# Charge and Grease on One Helical Face: Mutations in a Three-Helix Contact Surface

The target was a YCII-related domain-containing protein from *Spirosoma*. Its site posed a mixed chemical problem: an acidic side chain and a basic one lay on a largely helical surface, among nonpolar residues and small ones. A binder had to answer both charges while covering the grease between them. Every structure and every binding effect described here was computed; none was measured.

Target sequence: MQYIIHAYDHTDPDALDRRMAARPAHFTYVSQLKEKGQFLLGGALLDPAGKMIGSMLMLNMETEDQLNEYLKNDPYIVQGVWDTIDVKPFRQANV

Starting minibinder sequence: SLNLNFKEVKKLARKIIRVLKLILKETTNEDAIEQIEWLIEKLTAILKGGEKGAAKRFEILYNSFVAFPVIYPGDVSEPLKILNQ

Here is the predicted structure of the unmutated complex.
Amino acid sequence: MQYIIHAYDHTDPDALDRRMAARPAHFTYVSQLKEKGQFLLGGALLDPAGKMIGSMLMLNMETEDQLNEYLKNDPYIVQGVWDTIDVKPFRQANV
Amino acid sequence: SLNLNFKEVKKLARKIIRVLKLILKETTNEDAIEQIEWLIEKLTAILKGGEKGAAKRFEILYNSFVAFPVIYPGDVSEPLKILNQ
């Protein structure tokens, strides 16, 4: 099952610093998921000025347990970068 | 835990900034540019500030710098030689 994640960072003055400090660990973790075929696409959500304010990820998980493991371990979750996390089952259009 | 005094922190911070500036000149990778500019900004603030809390803030930046190759897969071997000076 594919899943779309829309996550938004906290809005306190230190929020971007927490993201930047955690970012290498997040890249490592997501690269490991990519090697397993579990990460398909992702990147930063930007405000109109180009500042990073959140993330989008498209995941490919064979089981709900794999999704739940992801939600426990992403460095952006563990290190308090993301405030809100929206997860939806997703079906990519064939175009 | 790096166990560095403030003089050692500043010396290493200056070397890291030089490394980062050399990498910045050679890359168009947006993820790397964002990380480099953030690191340079925060390391520069350590150099301009006082000793209080500097070692703890530096440790966070140092860990991010050591992990930098995760964000930027390019060859950084030449700039990294500065750390051995």

The two charges were the target's Asp17 and Arg23. Around them lay the target's Met20, Ala21, Pro24, Ala25, Phe27 and Thr28, with Met52 on a nearby loop. In the starting design, binder helix 2 supplied Asp31, Glu34 and Gln35 near Arg23, and Trp38 and Lys42 near Asp17. Binder helix 3 laid Ala67, Val70 and Ile71 against the nonpolar part. This design was the first parent, and a variant replaced the parent only when it was predicted to bind more tightly.

## Tyrosine in place of Asp31, Trp38 and Lys42

This triple variant was predicted to bind far more weakly, and the parent was kept. In the parent, Asp31 and Lys42 made salt bridges with the target's Arg23 and Asp17, while Trp38 hydrogen-bonded to Asp17 and covered Met20 and Ala21. The variant gave no trustworthy binding pose, so its new contacts cannot be read. Replacing two charged residues with neutral ones probably contributed.

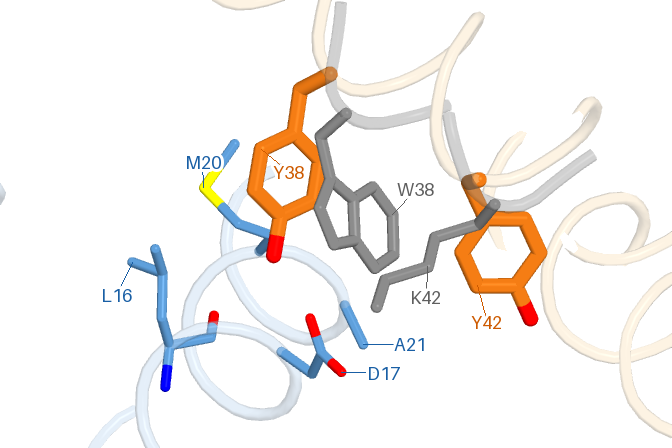
Tyrosine in place of Trp38 and Lys42, laid onto the parent's pose near target Leu16, Asp17, Met20 and Ala21; old side chains are gray, new ones orange and target residues blue. Only one of the repeated predictions is pictured each time, with dashes for its possible hydrogen bonds; some don't hold up in repeat predictions, and the text doesn't count them.

## Proline in place of Gln35, tyrosine in place of Trp38

Again the prediction was of far weaker binding, and the parent stood. Gln35, in the middle of helix 2, had used its side chain to hydrogen-bond to the backbone of the target's Met20 and to Arg23. No reliable pose emerged for the variant. Proline tends to disrupt a helix, a likely handicap here, though the loss of Trp38 is not separable from it.

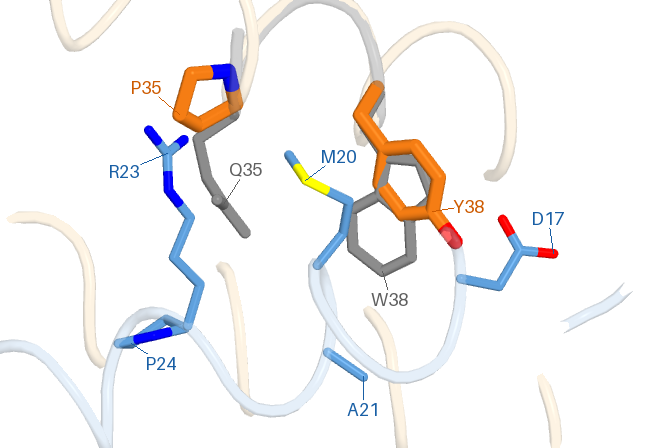
Proline in place of Gln35 and tyrosine in place of Trp38, laid onto the parent's pose near target Asp17, Met20, Ala21, Arg23 and Pro24.

## Isoleucine in place of Val9, alanine in place of Ile71

This variant was predicted to bind more tightly and became the new parent. Residue 9, on helix 1, had no steady contact with the target before or after. On helix 3, Ile71 had packed against the target's Arg23, Pro24 and Phe27; Ala71 kept only Pro24, but its backbone gained a hydrogen bond to Thr28. The smaller side chain may have eased that approach, although the two mutations were not tested apart.

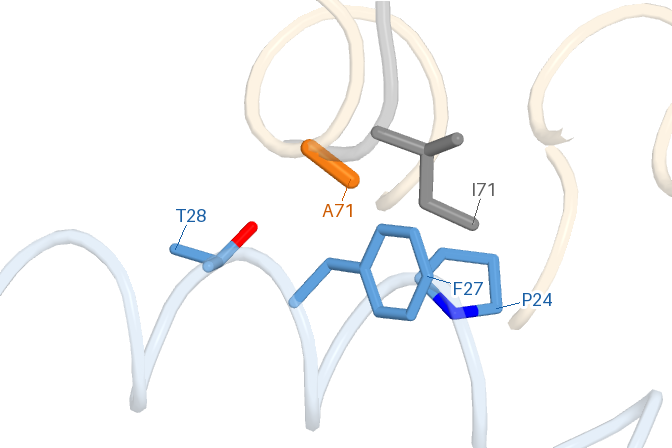
Alanine in place of Ile71, with the old binder laid onto the new pose, near target Pro24, Phe27 and Thr28.

## Isoleucine in place of Trp38, leucine in place of Ile60

The double variant was predicted to bind far more weakly and was not carried forward. Trp38 had been hydrogen-bonded to the target's Asp17 and packed over Asp17, Met20 and Ala21, whereas Ile60 on helix 3 only grazed Ala21. The variant's pose could not be trusted. Isoleucine offers neither tryptophan's broad surface nor its hydrogen-bonding ability, which plausibly mattered more than the modest change at 60.

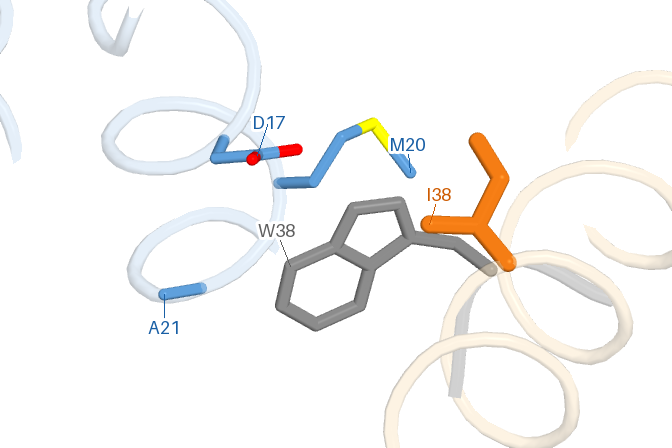
Isoleucine in place of Trp38, laid onto the parent's pose near target Asp17, Met20 and Ala21.

## Arginine in place of Ser64, leucine in place of Ala67

Binding was predicted to be far weaker, so the parent remained. Both positions lie on helix 3. Arg64 still packed on the target's Ala21 and added a side-chain hydrogen bond to its backbone; Leu67 kept Pro24 and reached Ala25. Elsewhere, Trp38 lost its packing on Asp17 and Ala71 its backbone hydrogen bond to Thr28. The added bulk may have cost more than its local contacts returned.

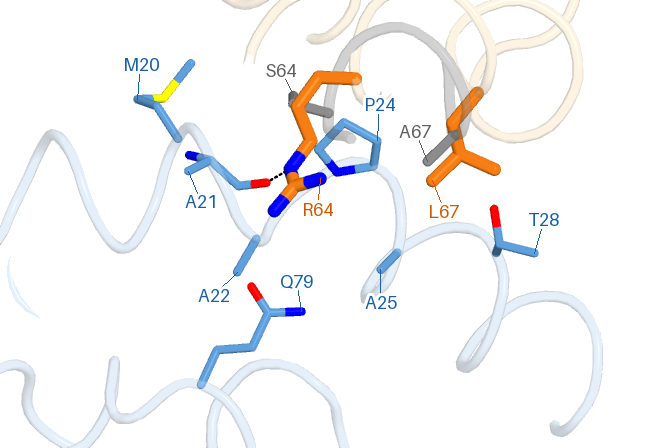
Arginine in place of Ser64 and leucine in place of Ala67, near target Met20, Ala21, Ala22, Pro24, Ala25, Thr28 and Gln79.

## Tyrosine in place of Asp31, leucine in place of Glu34, methionine in place of Ala67

This variant was predicted to bind more weakly, and the parent was retained. Asp31 and Glu34 had both formed salt bridges with the target's Arg23. Tyr31 instead packed on Arg23 and Phe27 and gave Arg23 a backbone hydrogen bond, Leu34 moved to Met20, and Met67 touched Pro24, Ala25 and Thr28. These were real gains in nonpolar contact, but they probably did not repay the loss of two negative charges facing Arg23.

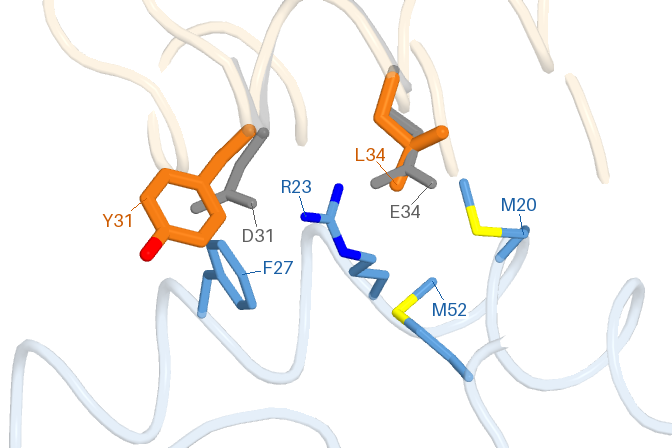
Tyrosine in place of Asp31 and leucine in place of Glu34, near target Met20, Arg23, Phe27 and Met52.

## Phenylalanine in place of Glu34, leucine in place of Ser64

The predicted result was weaker binding, with no change of parent. Phe34 made only slight contact with the target's Met20 and Arg23, where Glu34 had held a salt bridge. Leu64 kept Ala21 and added Pro24. Asp31 and Tyr72 gained hydrogen bonds to Arg23, but Ala71 lost the one to Thr28. An uncharged ring at 34 seems a poor exchange for a carboxylate beside arginine.

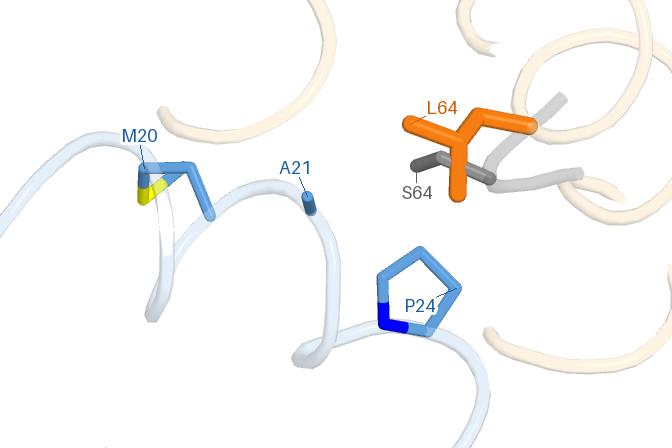
Leucine in place of Ser64, near target Met20, Ala21 and Pro24.

## Isoleucine in place of Asp31, leucine in place of Tyr72

This pair was predicted to bind more weakly and was set aside. Ile31 still packed on the target's Phe27 but lost the salt bridge with Arg23. Tyr72, on the loop after helix 3, had covered Pro24 and Phe27; Leu72 had no steady contact. Neighboring Ala71 also came away from Pro24 and Thr28. Lost charge and lost aromatic surface are both plausible causes, and the variant cannot divide them.

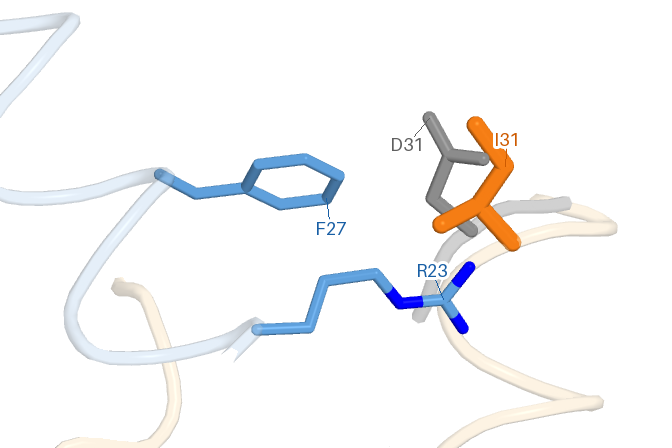
Isoleucine in place of Asp31, near target Arg23 and Phe27.

## Asparagine in place of Gln35, proline in place of Ala71

The variant was predicted to bind about as tightly as the parent, which was kept. Asn35 preserved the side-chain hydrogen bond to the backbone of the target's Met20 and added one to Arg23. Pro71 lost contact with Pro24 and Thr28, while Ala67 took up a backbone hydrogen bond to Thr28. Gains at one position may have offset losses at the other.

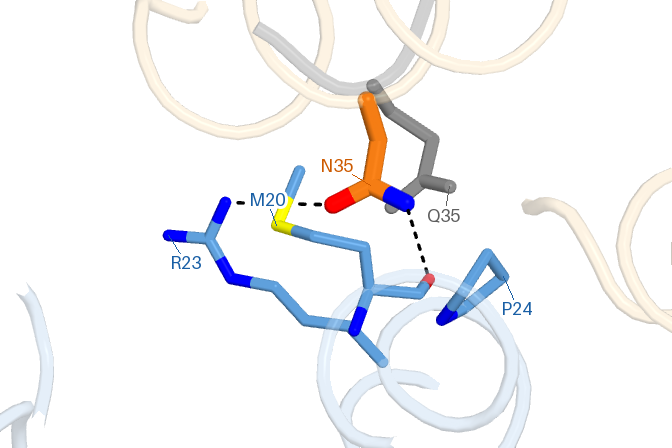
Asparagine in place of Gln35, near target Met20, Arg23 and Pro24.

## Leucine in place of Trp38, valine in place of Ala71 and Tyr72

Far weaker binding was predicted, and the parent was unchanged. Trp38 had covered the target's Asp17, Met20 and Ala21, Ala71 had sat on Pro24, and Tyr72 on Pro24 and Phe27. No dependable pose was found for the variant. Both aromatic residues had been replaced by smaller aliphatic ones, a probable loss of surface, but the three mutations cannot be ranked.

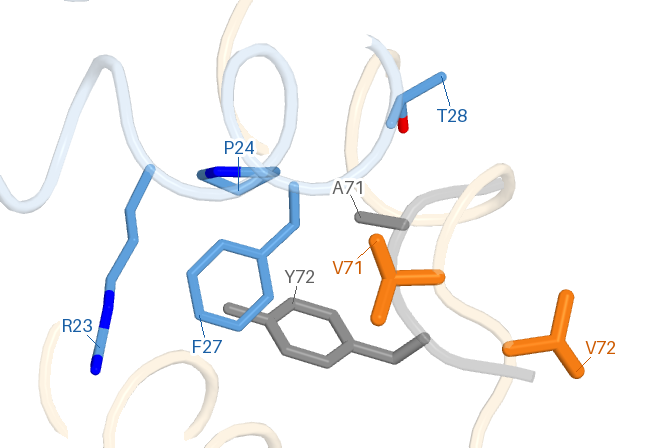
Valine in place of Ala71 and Tyr72, laid onto the parent's pose near target Arg23, Pro24, Phe27 and Thr28.

## Lysine in place of Glu34, proline in place of Gln35, glycine in place of Ala71

This variant, too, was predicted to bind far more weakly and was dropped. Glu34 had paired with the target's Arg23, Gln35 had held the backbone of Met20, and Ala71 had met Pro24 and Thr28. The variant had no credible pose. Lysine would set positive charge against positive charge, one likely problem among the three changes.

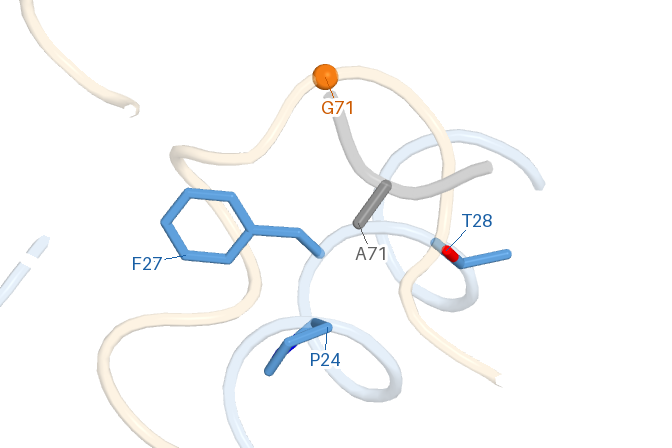
Glycine in place of Ala71, laid onto the parent's pose near target Pro24, Phe27 and Thr28.

## Asparagine in place of Gln35, tyrosine in place of Leu39

This variant was predicted to bind more tightly and became the parent. Asn35 kept its bond to the backbone of the target's Met20, gained a hydrogen bond to Arg23, and packed on Arg23 and Pro24. Leu39, also on helix 2, had made no steady contact; Tyr39 merely brushed Pro24. The shorter polar side chain at 35 appears well suited to this spot, though Tyr39 may have contributed.

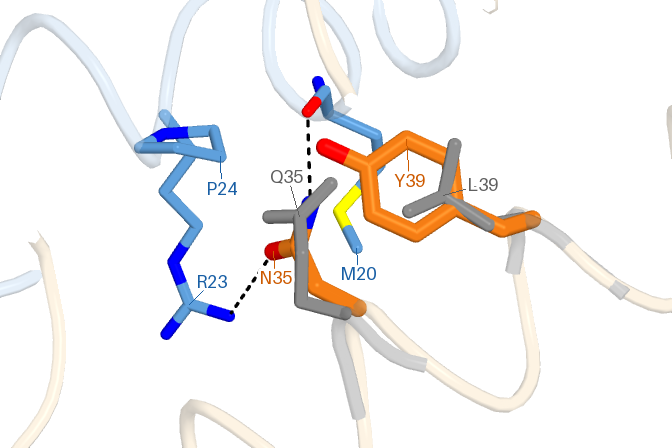
Asparagine in place of Gln35 and tyrosine in place of Leu39, near target Met20, Arg23 and Pro24.

## Serine in place of Asp31, arginine in place of Ala71

The prediction was of far weaker binding, and the parent held. Ser31 hydrogen-bonded to the target's Arg23 and still packed on Phe27, but the salt bridge was gone. Arg71 exchanged Ala71's contact with Pro24 for one with Phe27, and Tyr72 left Phe27. Serine's lack of charge offers a likely partial explanation.

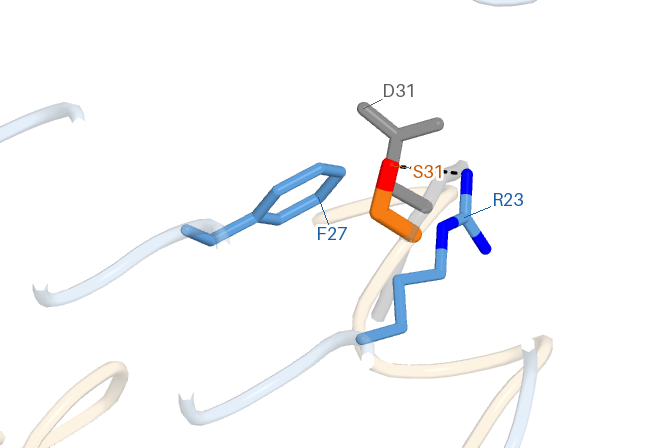
Serine in place of Asp31, near target Arg23 and Phe27.

## Glutamate in place of Leu22, threonine in place of Pro69, lysine in place of Ser77

This triple variant was predicted to bind more tightly and was carried forward as the parent. None of the three positions, on helices 1, 3 and 4, steadily touched the target before or after. Phe68 gained packing on the target's Pro24, while Asn35 lost its packing there and Tyr72 lost Phe27. These mixed shifts do not explain the improvement.

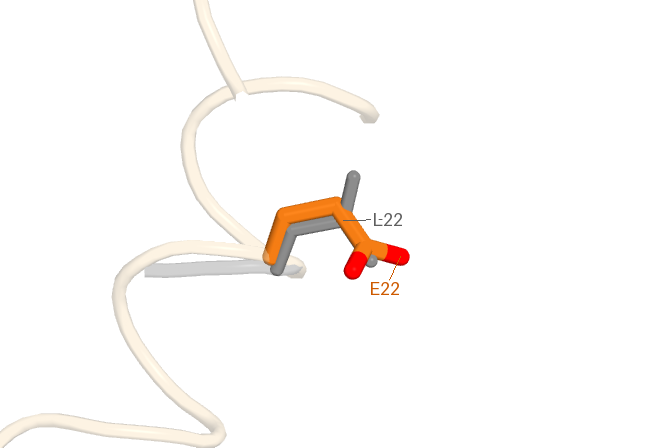
Glutamate in place of Leu22, with no target residue close enough to be drawn.

## Serine in place of Asp31, alanine in place of Ser64

Binding was predicted to be far weaker, leaving the parent in place. Ser31 made hydrogen bonds to the target's Arg23 through both side chain and backbone, but not a salt bridge. Ser64 had hydrogen-bonded through its side chain to the backbone of Ala21; Ala64 could only pack there. Both replacements removed polar function, a reasonable but unseparated explanation.

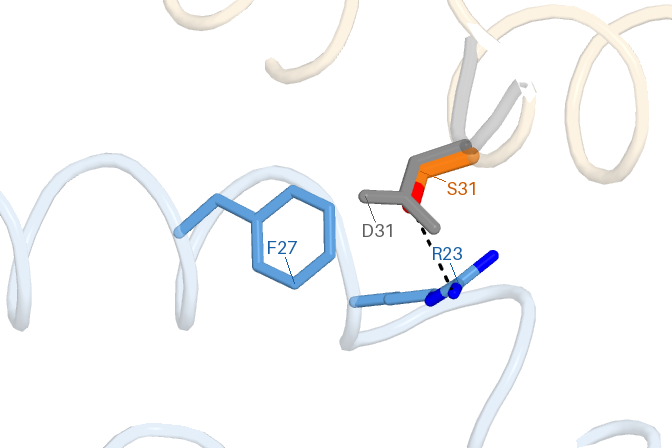
Serine in place of Asp31, near target Arg23 and Phe27.

## Tyrosine in place of Ile60, valine in place of Phe68

This variant was predicted to bind far more weakly and was not adopted. Tyr60 packed on the target's Ala21, which Ile60 had scarcely reached, and Val68 stayed on Pro24 as Phe68 had. Asn35, however, gave up its hydrogen bond to Arg23 for packing on Arg23 and Pro24. That lost polar contact may have hurt, but the contacts do not fully account for so large a drop.

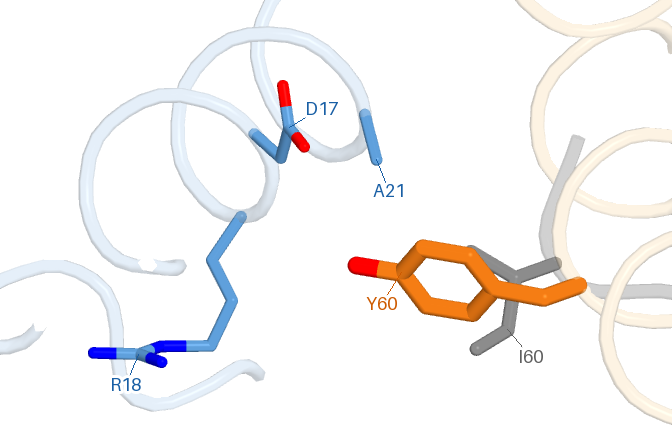
Tyrosine in place of Ile60, near target Asp17, Arg18 and Ala21.

## Methionine in place of Asn35, arginine in place of Trp38

The variant was predicted to bind far more weakly, and the parent remained. Met35 packed on the target's Arg23, Pro24 and Phe27 but lost both of asparagine's hydrogen bonds. Arg38 formed a salt bridge with Asp17 and packed on Leu16 and Met20, yet no longer covered Ala21. Here the new charge pair evidently did not compensate, perhaps because arginine lacks tryptophan's broad aromatic surface.

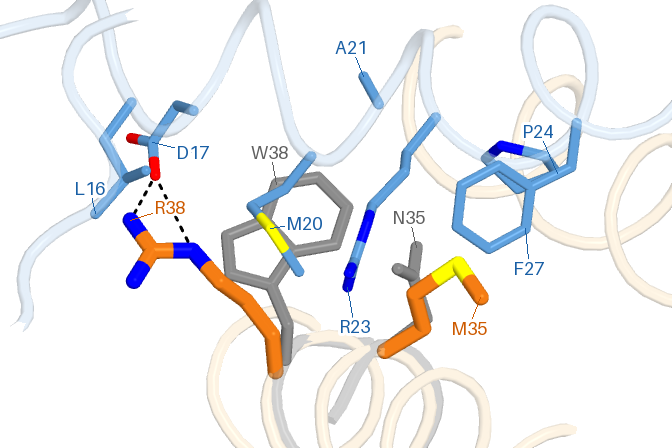
Methionine in place of Asn35 and arginine in place of Trp38, near target Leu16, Asp17, Met20, Ala21, Arg23, Pro24 and Phe27.

## The resulting design

The best design was therefore the parent established by the mutations at Leu22, Pro69 and Ser77, which also carried Ile9, Asn35, Tyr39 and Ala71. It was predicted to bind far more tightly than the starting design, through a confidently modelled interface.

Best design sequence: SLNLNFKEIKKLARKIIRVLKEILKETTNEDAIENIEWYIEKLTAILKGGEKGAAKRFEILYNSFVAFTVAYPGDVKEPLKILNQ

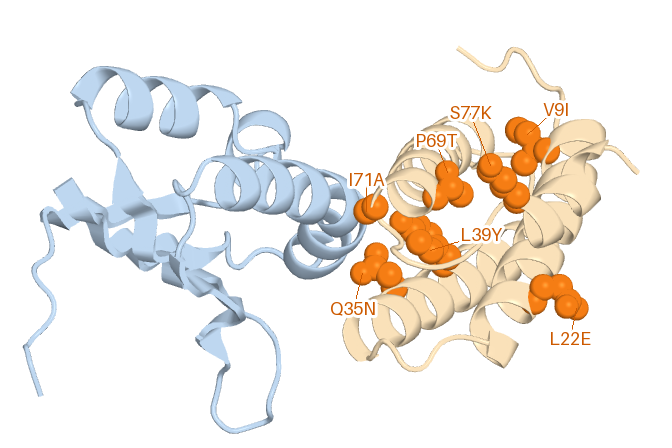
The whole complex, with the target pale blue, the binder pale orange and the side chains that differ from the start shown as orange spheres.

## What this target wants from a binder

The predictions favored negative charge at binder positions 31 and 34, facing the target's Arg23. Every variant that replaced Asp31 or Glu34 was predicted to be weaker, whether the newcomer was greasy, polar or, at 34, positively charged, though always alongside other mutations. At 35 they favored a short polar side chain that could hold both the backbone of Met20 and Arg23: asparagine appeared in one neutral and one improved variant, while proline and methionine appeared only in much weaker ones.

Tryptophan at 38 looked hardest to replace. Tyrosine, isoleucine, leucine and arginine all accompanied large predicted losses, again never alone. Lys42 suited Asp17 by charge, but was tested only once, within a triple mutation.

On helix 3, the predictions favored small residues: serine at 64, against Ala21, and alanine at 67 and 71, near Pro24. Larger replacements at 64 and 67 came out weaker, as did alanine at 64. At 71, alanine arrived with an improvement, proline was part of a neutral variant, and glycine, valine and arginine accompanied large losses. Phe68 against Pro24 also seemed worth keeping, on the evidence of one double variant. Away from the contact surface, mutations could still accompany better predictions, for reasons the contacts did not reveal. The main things to avoid were uncharged or positive residues opposite Arg23, proline within helix 2, and trading Trp38 for a smaller or nonaromatic side chain.